# Nanobody substitutions at the interface with the Mollicutes ATP synthase epsilon chain

Target, the ATP synthase epsilon chain from Mollicutes: MSIKLKIVTPNGIFIDSKEVEIINVKTIDGDMGILKNMAPFTTALKISQLNFRTNTKTTYLHINGGIMEVTQQECKIITEGLNLVDQHGNILSTPDKFE

Starting nanobody, numbered sequentially along the chain: QVQLVESGGGPVEAGGSLRLSCAASGRTYDNIAMAWFRQAPGKEREFLSVLWWRSGRASIADSVKGRFTMSRDPAKITVYLQMNGLKPEDTAVYYCAAADASGLLFPGDDDEYDDWGQGTQVTVSS

In silico complex, binder last:
Amino acid sequence: MSIKLKIVTPNGIFIDSKEVEIINVKTIDGDMGILKNMAPFTTALKISQLNFRTNTKTTYLHINGGIMEVTQQECKIITEGLNLVDQHGNILSTPDKFE
Amino acid sequence: QVQLVESGGGPVEAGGSLRLSCAASGRTYDNIAMAWFRQAPGKEREFLSVLWWRSGRASIADSVKGRFTMSRDPAKITVYLQMNGLKPEDTAVYYCAAADASGLLFPGDDDEYDDWGQGTQVTVSS
């Protein structure tokens, strides 16, 4: 099962349409994993770390808050900024686009 | 530890409906995720649904989308699996499972869940 992820920052589209298995987020309504086939909703993200998983790789980001909109097949995040981090939160880079 | 008790299983005719319940008690996680799995005879355990307790949001597996719905009772730590349009292929033991939501990377993998109920049998006759 996969859901399409889009992440937008002030610098443009960081991720346009990436198929991921789950996006783990910290929201004002609690921690959750975003999966395919969820009833549509919108919520605010905390300034926090999130991760997403593609097959065998997990990617970790620190985000400066944001708004998340979820539909059954798509997760869209608009954030004021982000860093690529390791699983322990150490900053690896501050990229404009996910590669 | 979380103690999980499933109920609501039993025989049902094809096309019928059942609602399974899972009550959680004991020491619970601050962020709890609760899930339904099933296992038919001779088959591997199959993920059906997960619910993130604090938000009440749930995801359902493609194989049962449109027929099964997961929900919760906000007054107590209890989740439900509403099963409609039941088919003989849905015959299985249905399990409730729980995990800490904050570290749950693979919600469809039964190894990710620390606590399990004993299961409830659902038998769908043709």
């Amino acid at each position: 099962m996969s859901i399409k992820l889009k992440i937008v920052t002030p610098n443009g589209i960081f991720i346009d349409s990436k198929e991921v298995e789950i996006i783990n987020v910290k929201t004002i309504d609690g921690d959750m994993g975003i999966l395919k086939n969820m009833a549509p909703f919108t919520t605010a993200l905390k300034i926090s770390q999130l991760n997403f998983r593609t097959n065998t790789k997990t990617t970790y980001l620190h985000i400066n808050g944001g708004i998340m909109e979820v539909t059954q097949q798509e997760c869209k995040i608009i954030t004021e900024g982000l860093n690529l981090v390791d699983q322990h939160g150490n900053i690896l880079s501050t990229p404009d686009k996910f590669e | 530890q979380v103690q999980l008790v499933e109920s609501g299983g039993g025989p049902v005719e094809a096309g019928g409906s059942l609602r399974l319940s899972c009550a959680a008690s004991g020491r619970t996680y601050d962020n709890i995720a609760m899930a339904w799995f099933r296992q038919a005879p001779g088959k591997e355990r199959e993920f059906l649904s997960v619910l993130w307790w604090r938000s009440g949001r749930a995801s359902i597996a493609d194989s049962v989308k449109g027929r099964f719905t997961m929900s919760r009772d906000p007054a107590k730590i209890t989740v439900y699996l509403q099963m409609n349009g039941l088919k003989p292929e849905d015959t299985a033991v249905y399990y409730c499972a729980a995990a800490d939501a904050s570290g749950l990377l693979f919600p469809g993998d039964d190894d990710e869940y620390d606590d399990w109920g004993q299961g409830t049998q659902v038998t769908v006759s043709s």

All structures and effects described here come from computation, and none is an experimental measurement.

## The CDR loops and target residues 21–53

The N31D/R54N/F106N variant, modelled with the target, is seemingly a much weaker binder than the starting design. Originally, binder N31 lies against target D31, binder R54 against target G30, and binder F106 against target R53. The variant has no reliable pose, so the loss cannot be traced to one substitution. The starting design remains the template.

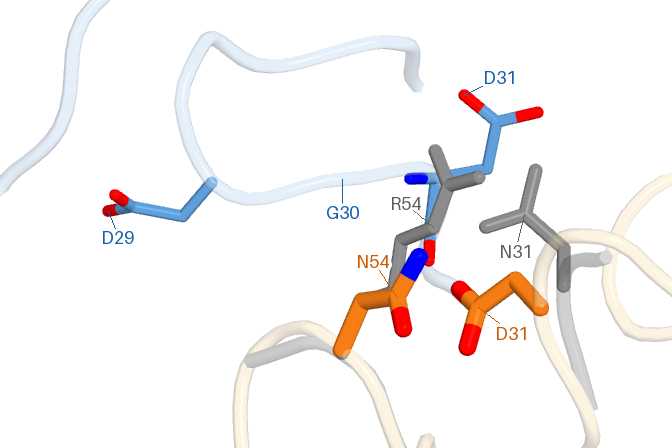
N31D/R54N laid onto the earlier pose near target D29, G30 and D31, with old side chains gray, new ones orange and target residues blue. These views use one predicted model apiece and draw its polar contacts as dashes; the text counts only contacts that most of the models share.

Due to L104F, the predicted interaction is greatly reinforced. The CDR3 leucine only grazes target I22 and N24, whereas phenylalanine rests against target N24 and N51. A broad, flat ring plausibly covers these amide side chains better than a branched aliphatic group. This candidate becomes the template.

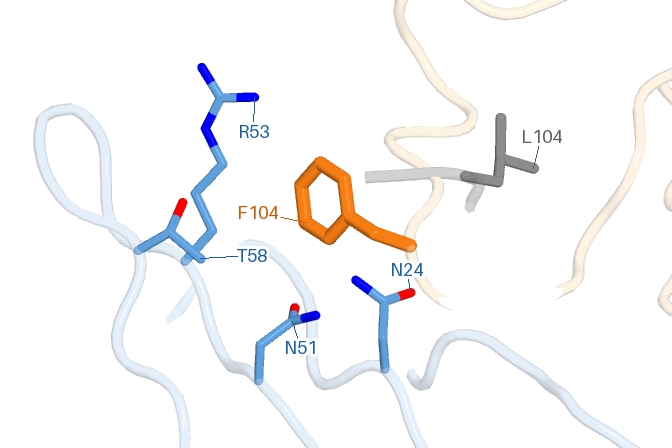
L104F near target N24, N51, R53 and T58, with the old binder laid onto the new pose.

Variant R57K is predicted to be affinity-preserving. The CDR2 arginine lies against target M32 and F41, and lysine against M38 and F41. Both have long aliphatic stems, which may be what this hydrophobic patch uses. The template keeps R57.

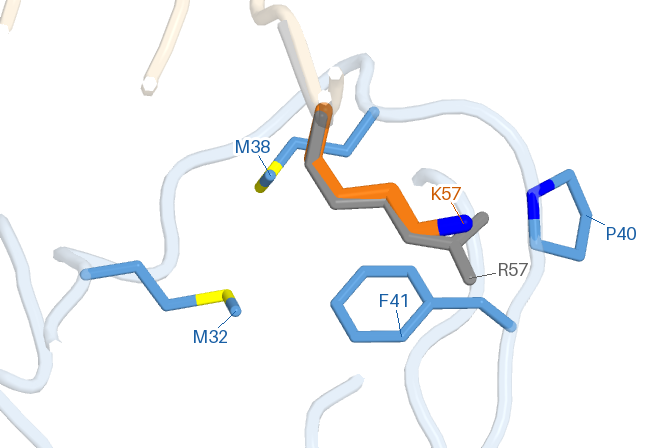
R57K with target M32, M38, P40 and F41.

G108F gives a better predicted binder. Glycine makes no lasting contact from this CDR3 position, but phenylalanine reaches target M1, E21 and L35, probably burying nonpolar surface that was left open. The backbone of binder L105 also gains a hydrogen bond to target N24. The template now carries L104F/G108F.

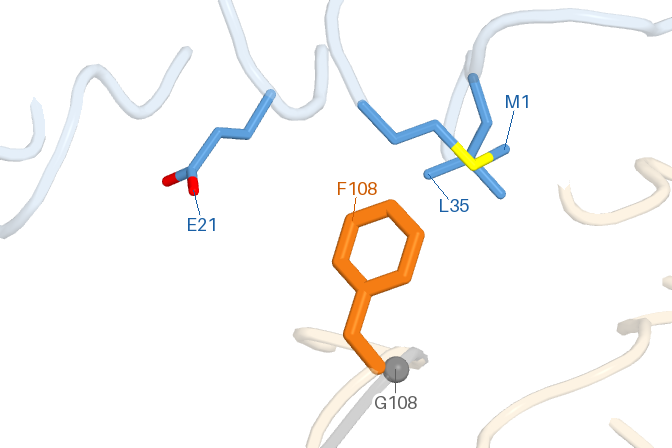
G108F with target M1, E21 and L35.

F106D is expected to make little difference to binding. The ring's contacts with target E21, I22 and R53 give way to a salt bridge with R53, and binder L105 loses its backbone hydrogen bond. The charge pair may roughly repay these losses. F106 stays.

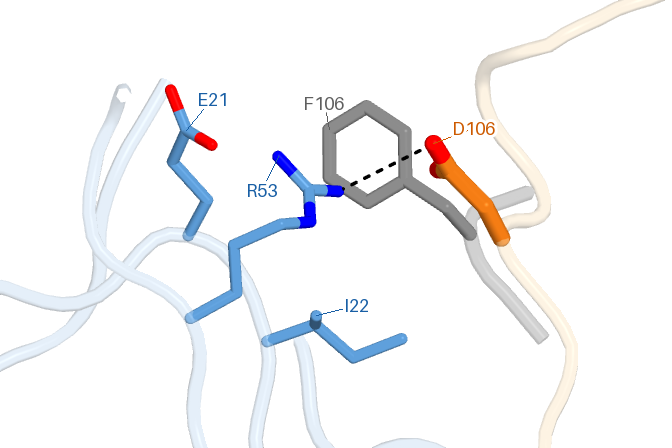
F106D with target E21, I22 and R53.

The L105T variant's modelled engagement with the target fades. Both residues bond to target N24 through the backbone, so the local contact does not explain the decline. Elsewhere, binder W52 gains nonpolar contacts but loses its hydrogen bond to target G33, and binder F104 leaves target N24, suggesting a less favorable seating. L105 is retained.

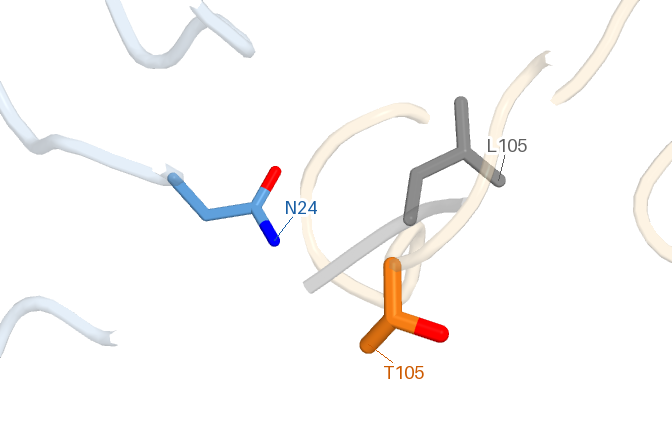
L105T with target N24.

## Contacts around target residues 24–31

The R54T variant, modelled in the complex, seems no different as a binder. The CDR2 arginine only skims target D29 and G30, and threonine settles against G30. With no salt bridge to D29, the positive charge apparently contributes little. The template is unchanged.

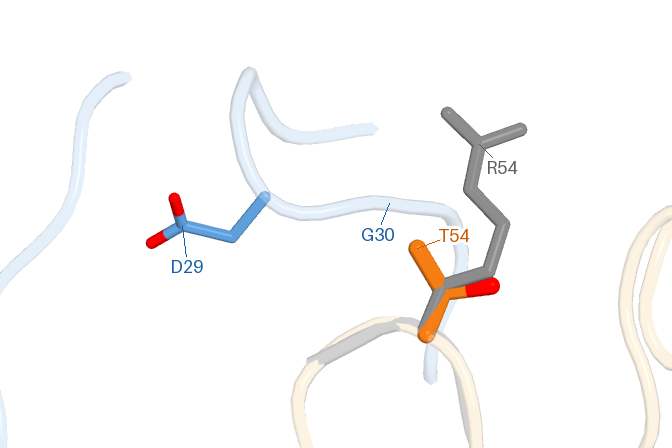
R54T with target D29 and G30.

With S102G, the predicted interaction is essentially undisturbed. Serine and glycine alike make only marginal contact with target K26 and D31, so the hydroxyl of this CDR3 residue seems dispensable. S102 is kept.

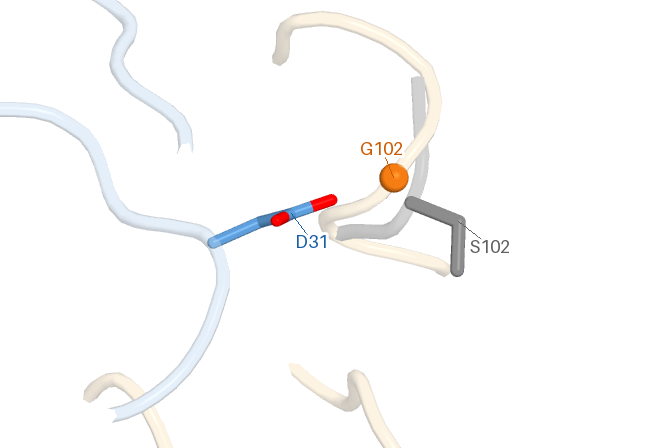
S102G with target D31.

The reversion F104L is predicted to be affinity-preserving. Phenylalanine covers target N24, Q49, L50 and N51, while leucine merely brushes N24. The contacts do not explain why this loss is tolerated. Binder F108, now present and newly touching target I22, may compensate, so the ring's earlier benefit could depend on context. The template keeps F104.

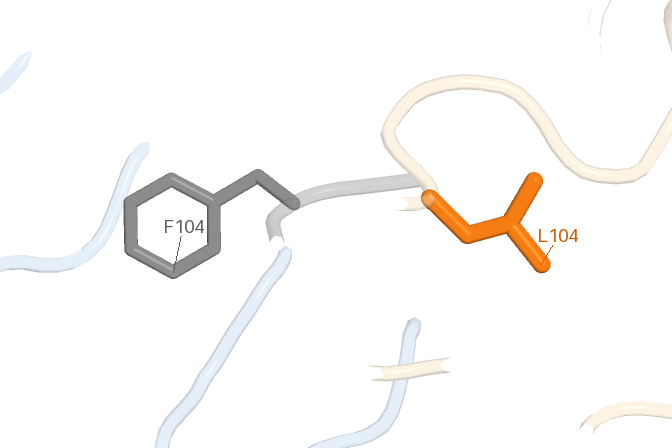
F104L, with the old binder laid onto the new pose and no target residue close enough to draw.

N31D alone brings no appreciable change in predicted binding. The CDR1 asparagine hydrogen-bonds to target D31, and aspartate instead places a like charge beside it. Exposure to solvent may soften the repulsion. The substitution is not adopted here.

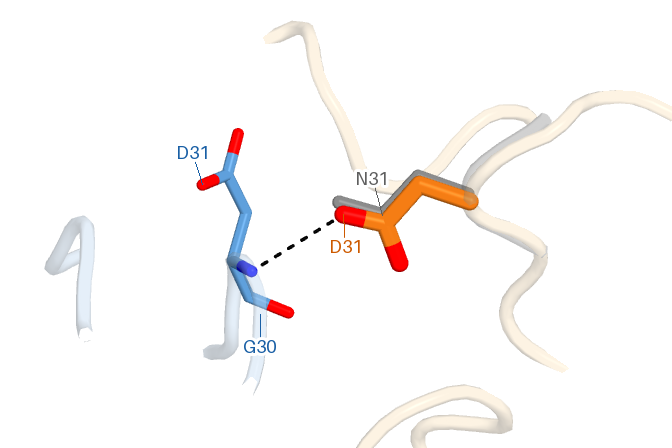
N31D with target G30 and D31.

## CDR2 and target residues 27–43

W52D/A58M/S102H is expected to impair binding severely. In the template, binder W52 lies over target M32 and G33 and hydrogen-bonds to the G33 backbone. Binder A58 is at the fringe of target N37–A39, and binder S102 at that of K26 and D31. No dependable pose emerges for the variant. Replacing the indole with a small charged group is a plausible cause, though it is not isolated. The candidate is dropped.

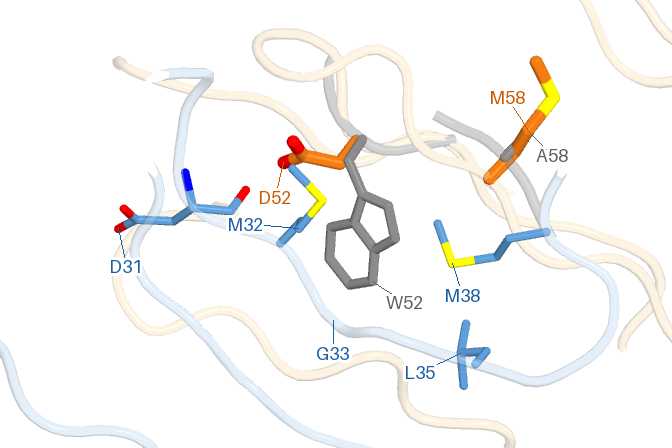
W52D/A58M laid onto the earlier pose near target D31, M32, G33, L35 and M38.

The W52H variant's predicted engagement with the target falls sharply. Histidine keeps the contacts with target M32 and G33, including the hydrogen bond. Binder R57 even gains a salt bridge to target D29, although binder L105 loses its bond to target N24. The size of the drop suggests that tryptophan's larger hydrophobic face matters beyond its ability to donate a hydrogen bond. W52 stays.

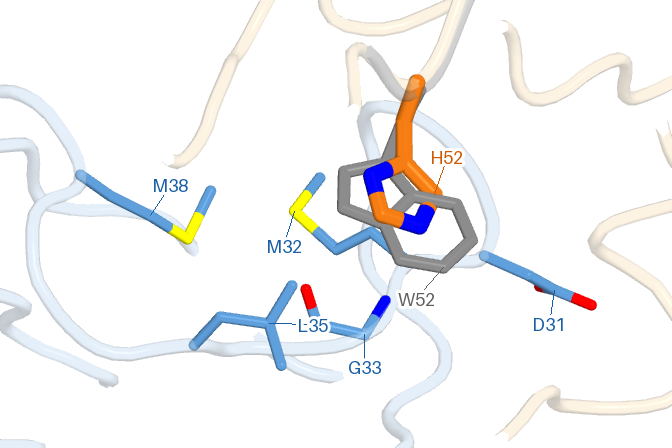
W52H with target D31, M32, G33, L35 and M38.

The S55Y/R57S/L105S variant, modelled with the target, is seemingly a weaker binder. Tyrosine gives up serine's backbone bond to target D29, but hydrogen-bonds to target T27 and T43 and touches D29, M32 and F41. Binder S57 largely vacates the target M32/M38/F41 patch. Binder S105 keeps the backbone bond to target N24, while binder F104 loses N24 and N51. These losses may outweigh the tyrosine's new contacts, but the effects cannot be separated. The template stands.

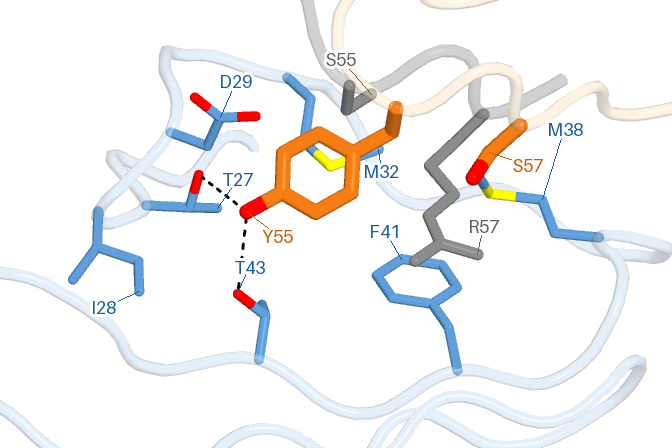
S55Y/R57S with target T27, I28, D29, M32, M38, F41 and T43.

## CDR3 and the surface around target L35

Due to V50Y/F104H/F106K, the predicted interaction is badly undermined. Binder Y50 meets target L35, which valine hardly reaches. Binder H104 hydrogen-bonds to target N51 and touches Y60, but gives up N24, Q49 and L50. Binder K106 loses target E21 and I22 and brings a positive charge beside R53. Repulsion there would fit the tolerance of aspartate, although any of these substitutions could contribute. None is carried forward.

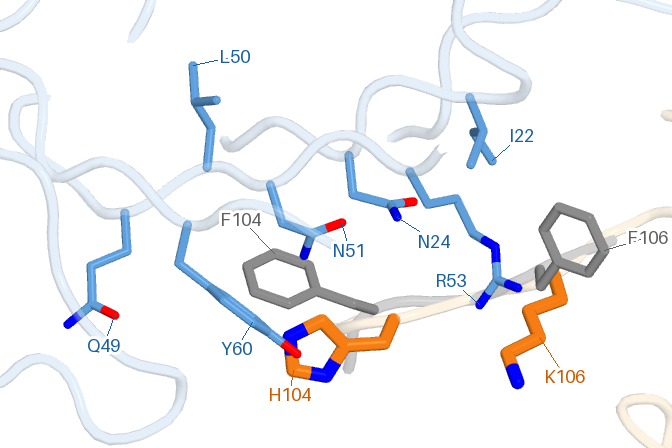
F104H/F106K with target I22, N24, Q49, L50, N51, R53 and Y60.

Variant S59M is predicted to be affinity-lowering. The CDR2 serine touches target L35 and hydrogen-bonds to the K36 backbone. Methionine reaches target M1, L35 and M38 but loses that bond, and binder R57 and D62 lose close contact with target M38 and K36, respectively. A small polar residue appears to fit better than added hydrophobic bulk. S59 is retained.

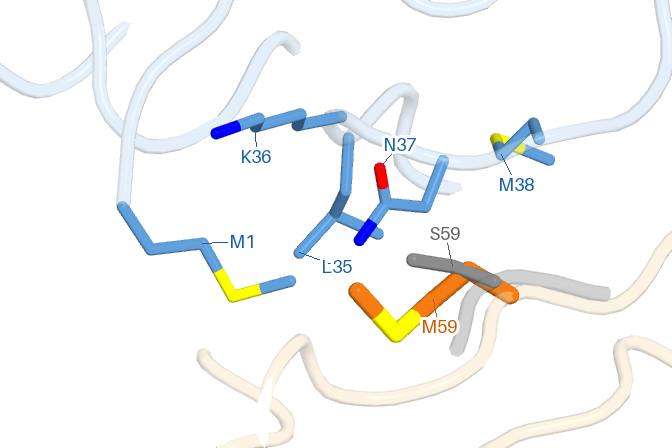
S59M with target M1, L35, K36, N37 and M38.

S102I/L105G/F108Y gives a far worse predicted binder, with no trustworthy pose. In the template, binder S102 is peripheral, L105 bonds to target N24, and F108 covers target M1, E21 and L35. Glycine could loosen CDR3, and the added bulk or hydroxyl could fit poorly, but the cause is unresolved. The template is unchanged.

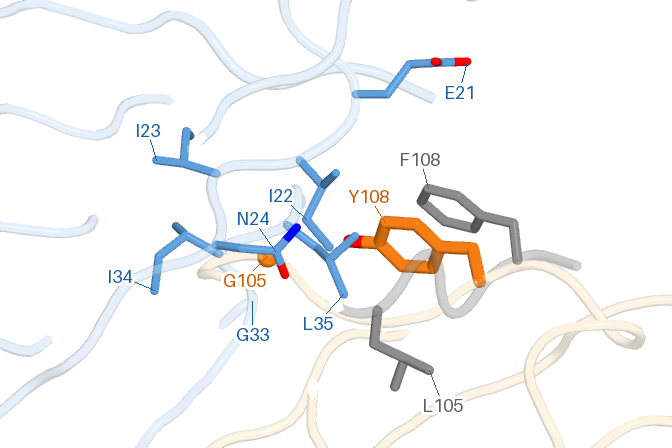
F108Y/L105G laid onto the earlier pose near target E21, I22, I23, N24, G33, I34 and L35.

N31D/F106Y/Y113W is expected to improve binding. Binder Y106 keeps the ring's contacts with target E21, I22 and R53 and adds a hydrogen bond to E21. Binder D31 bonds to the backbone of target D31, despite their like charges. Neither tyrosine nor tryptophan at binder position 113 contacts the target steadily. The new hydroxyl is a plausible contributor, since N31D alone was neutral, but no candidate isolates it. All three substitutions are carried forward.

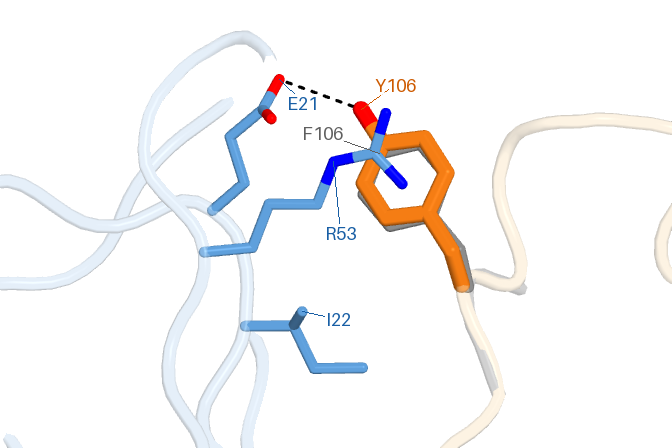
F106Y with target E21, I22 and R53.

## The interface as a whole

The best design overall is N31D/L104F/F106Y/G108F/Y113W. It has a confidently modelled interface and is predicted to bind far better than the starting nanobody.

Its sequence is: QVQLVESGGGPVEAGGSLRLSCAASGRTYDDIAMAWFRQAPGKEREFLSVLWWRSGRASIADSVKGRFTMSRDPAKITVYLQMNGLKPEDTAVYYCAAADASGFLYPFDDDEWDDWGQGTQVTVSS

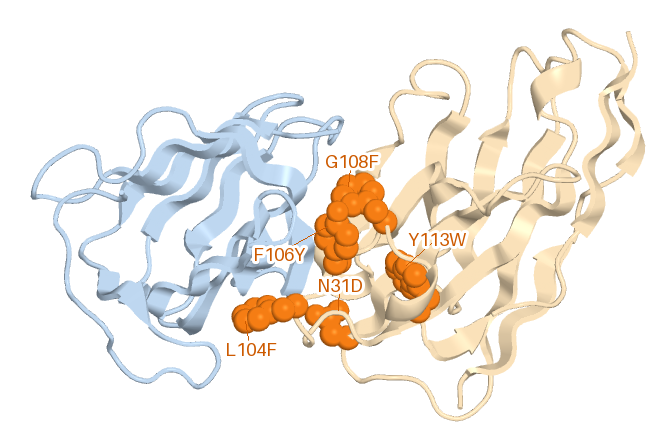
The final complex, with the target pale blue, the binder pale orange and side chains that differ from the start as orange spheres.

The predictions favor a CDR2 anchored by tryptophan at binder position 52, over target M32 and G33. Position 57 suits a long side chain, arginine or lysine, against target M38 and F41, and position 59 a serine that bonds to the target K36 backbone. Framework residues I60, D62 and K65, never varied, add polar contacts around target K36, N37 and Q72.

In CDR3, they favor aromatic rings: F108 against target M1 and L35, Y106 across target E21, I22 and R53, and F104 over target N24 and N51, although the last is dispensable once F108 is present. Leucine is preferred at binder position 105. Binder positions 31, 54 and 102 tolerate the smaller or similarly sized residues tried singly.

They disfavor a smaller ring at binder position 52, methionine at 59, threonine at 105 and, less certainly, a positive charge facing target R53.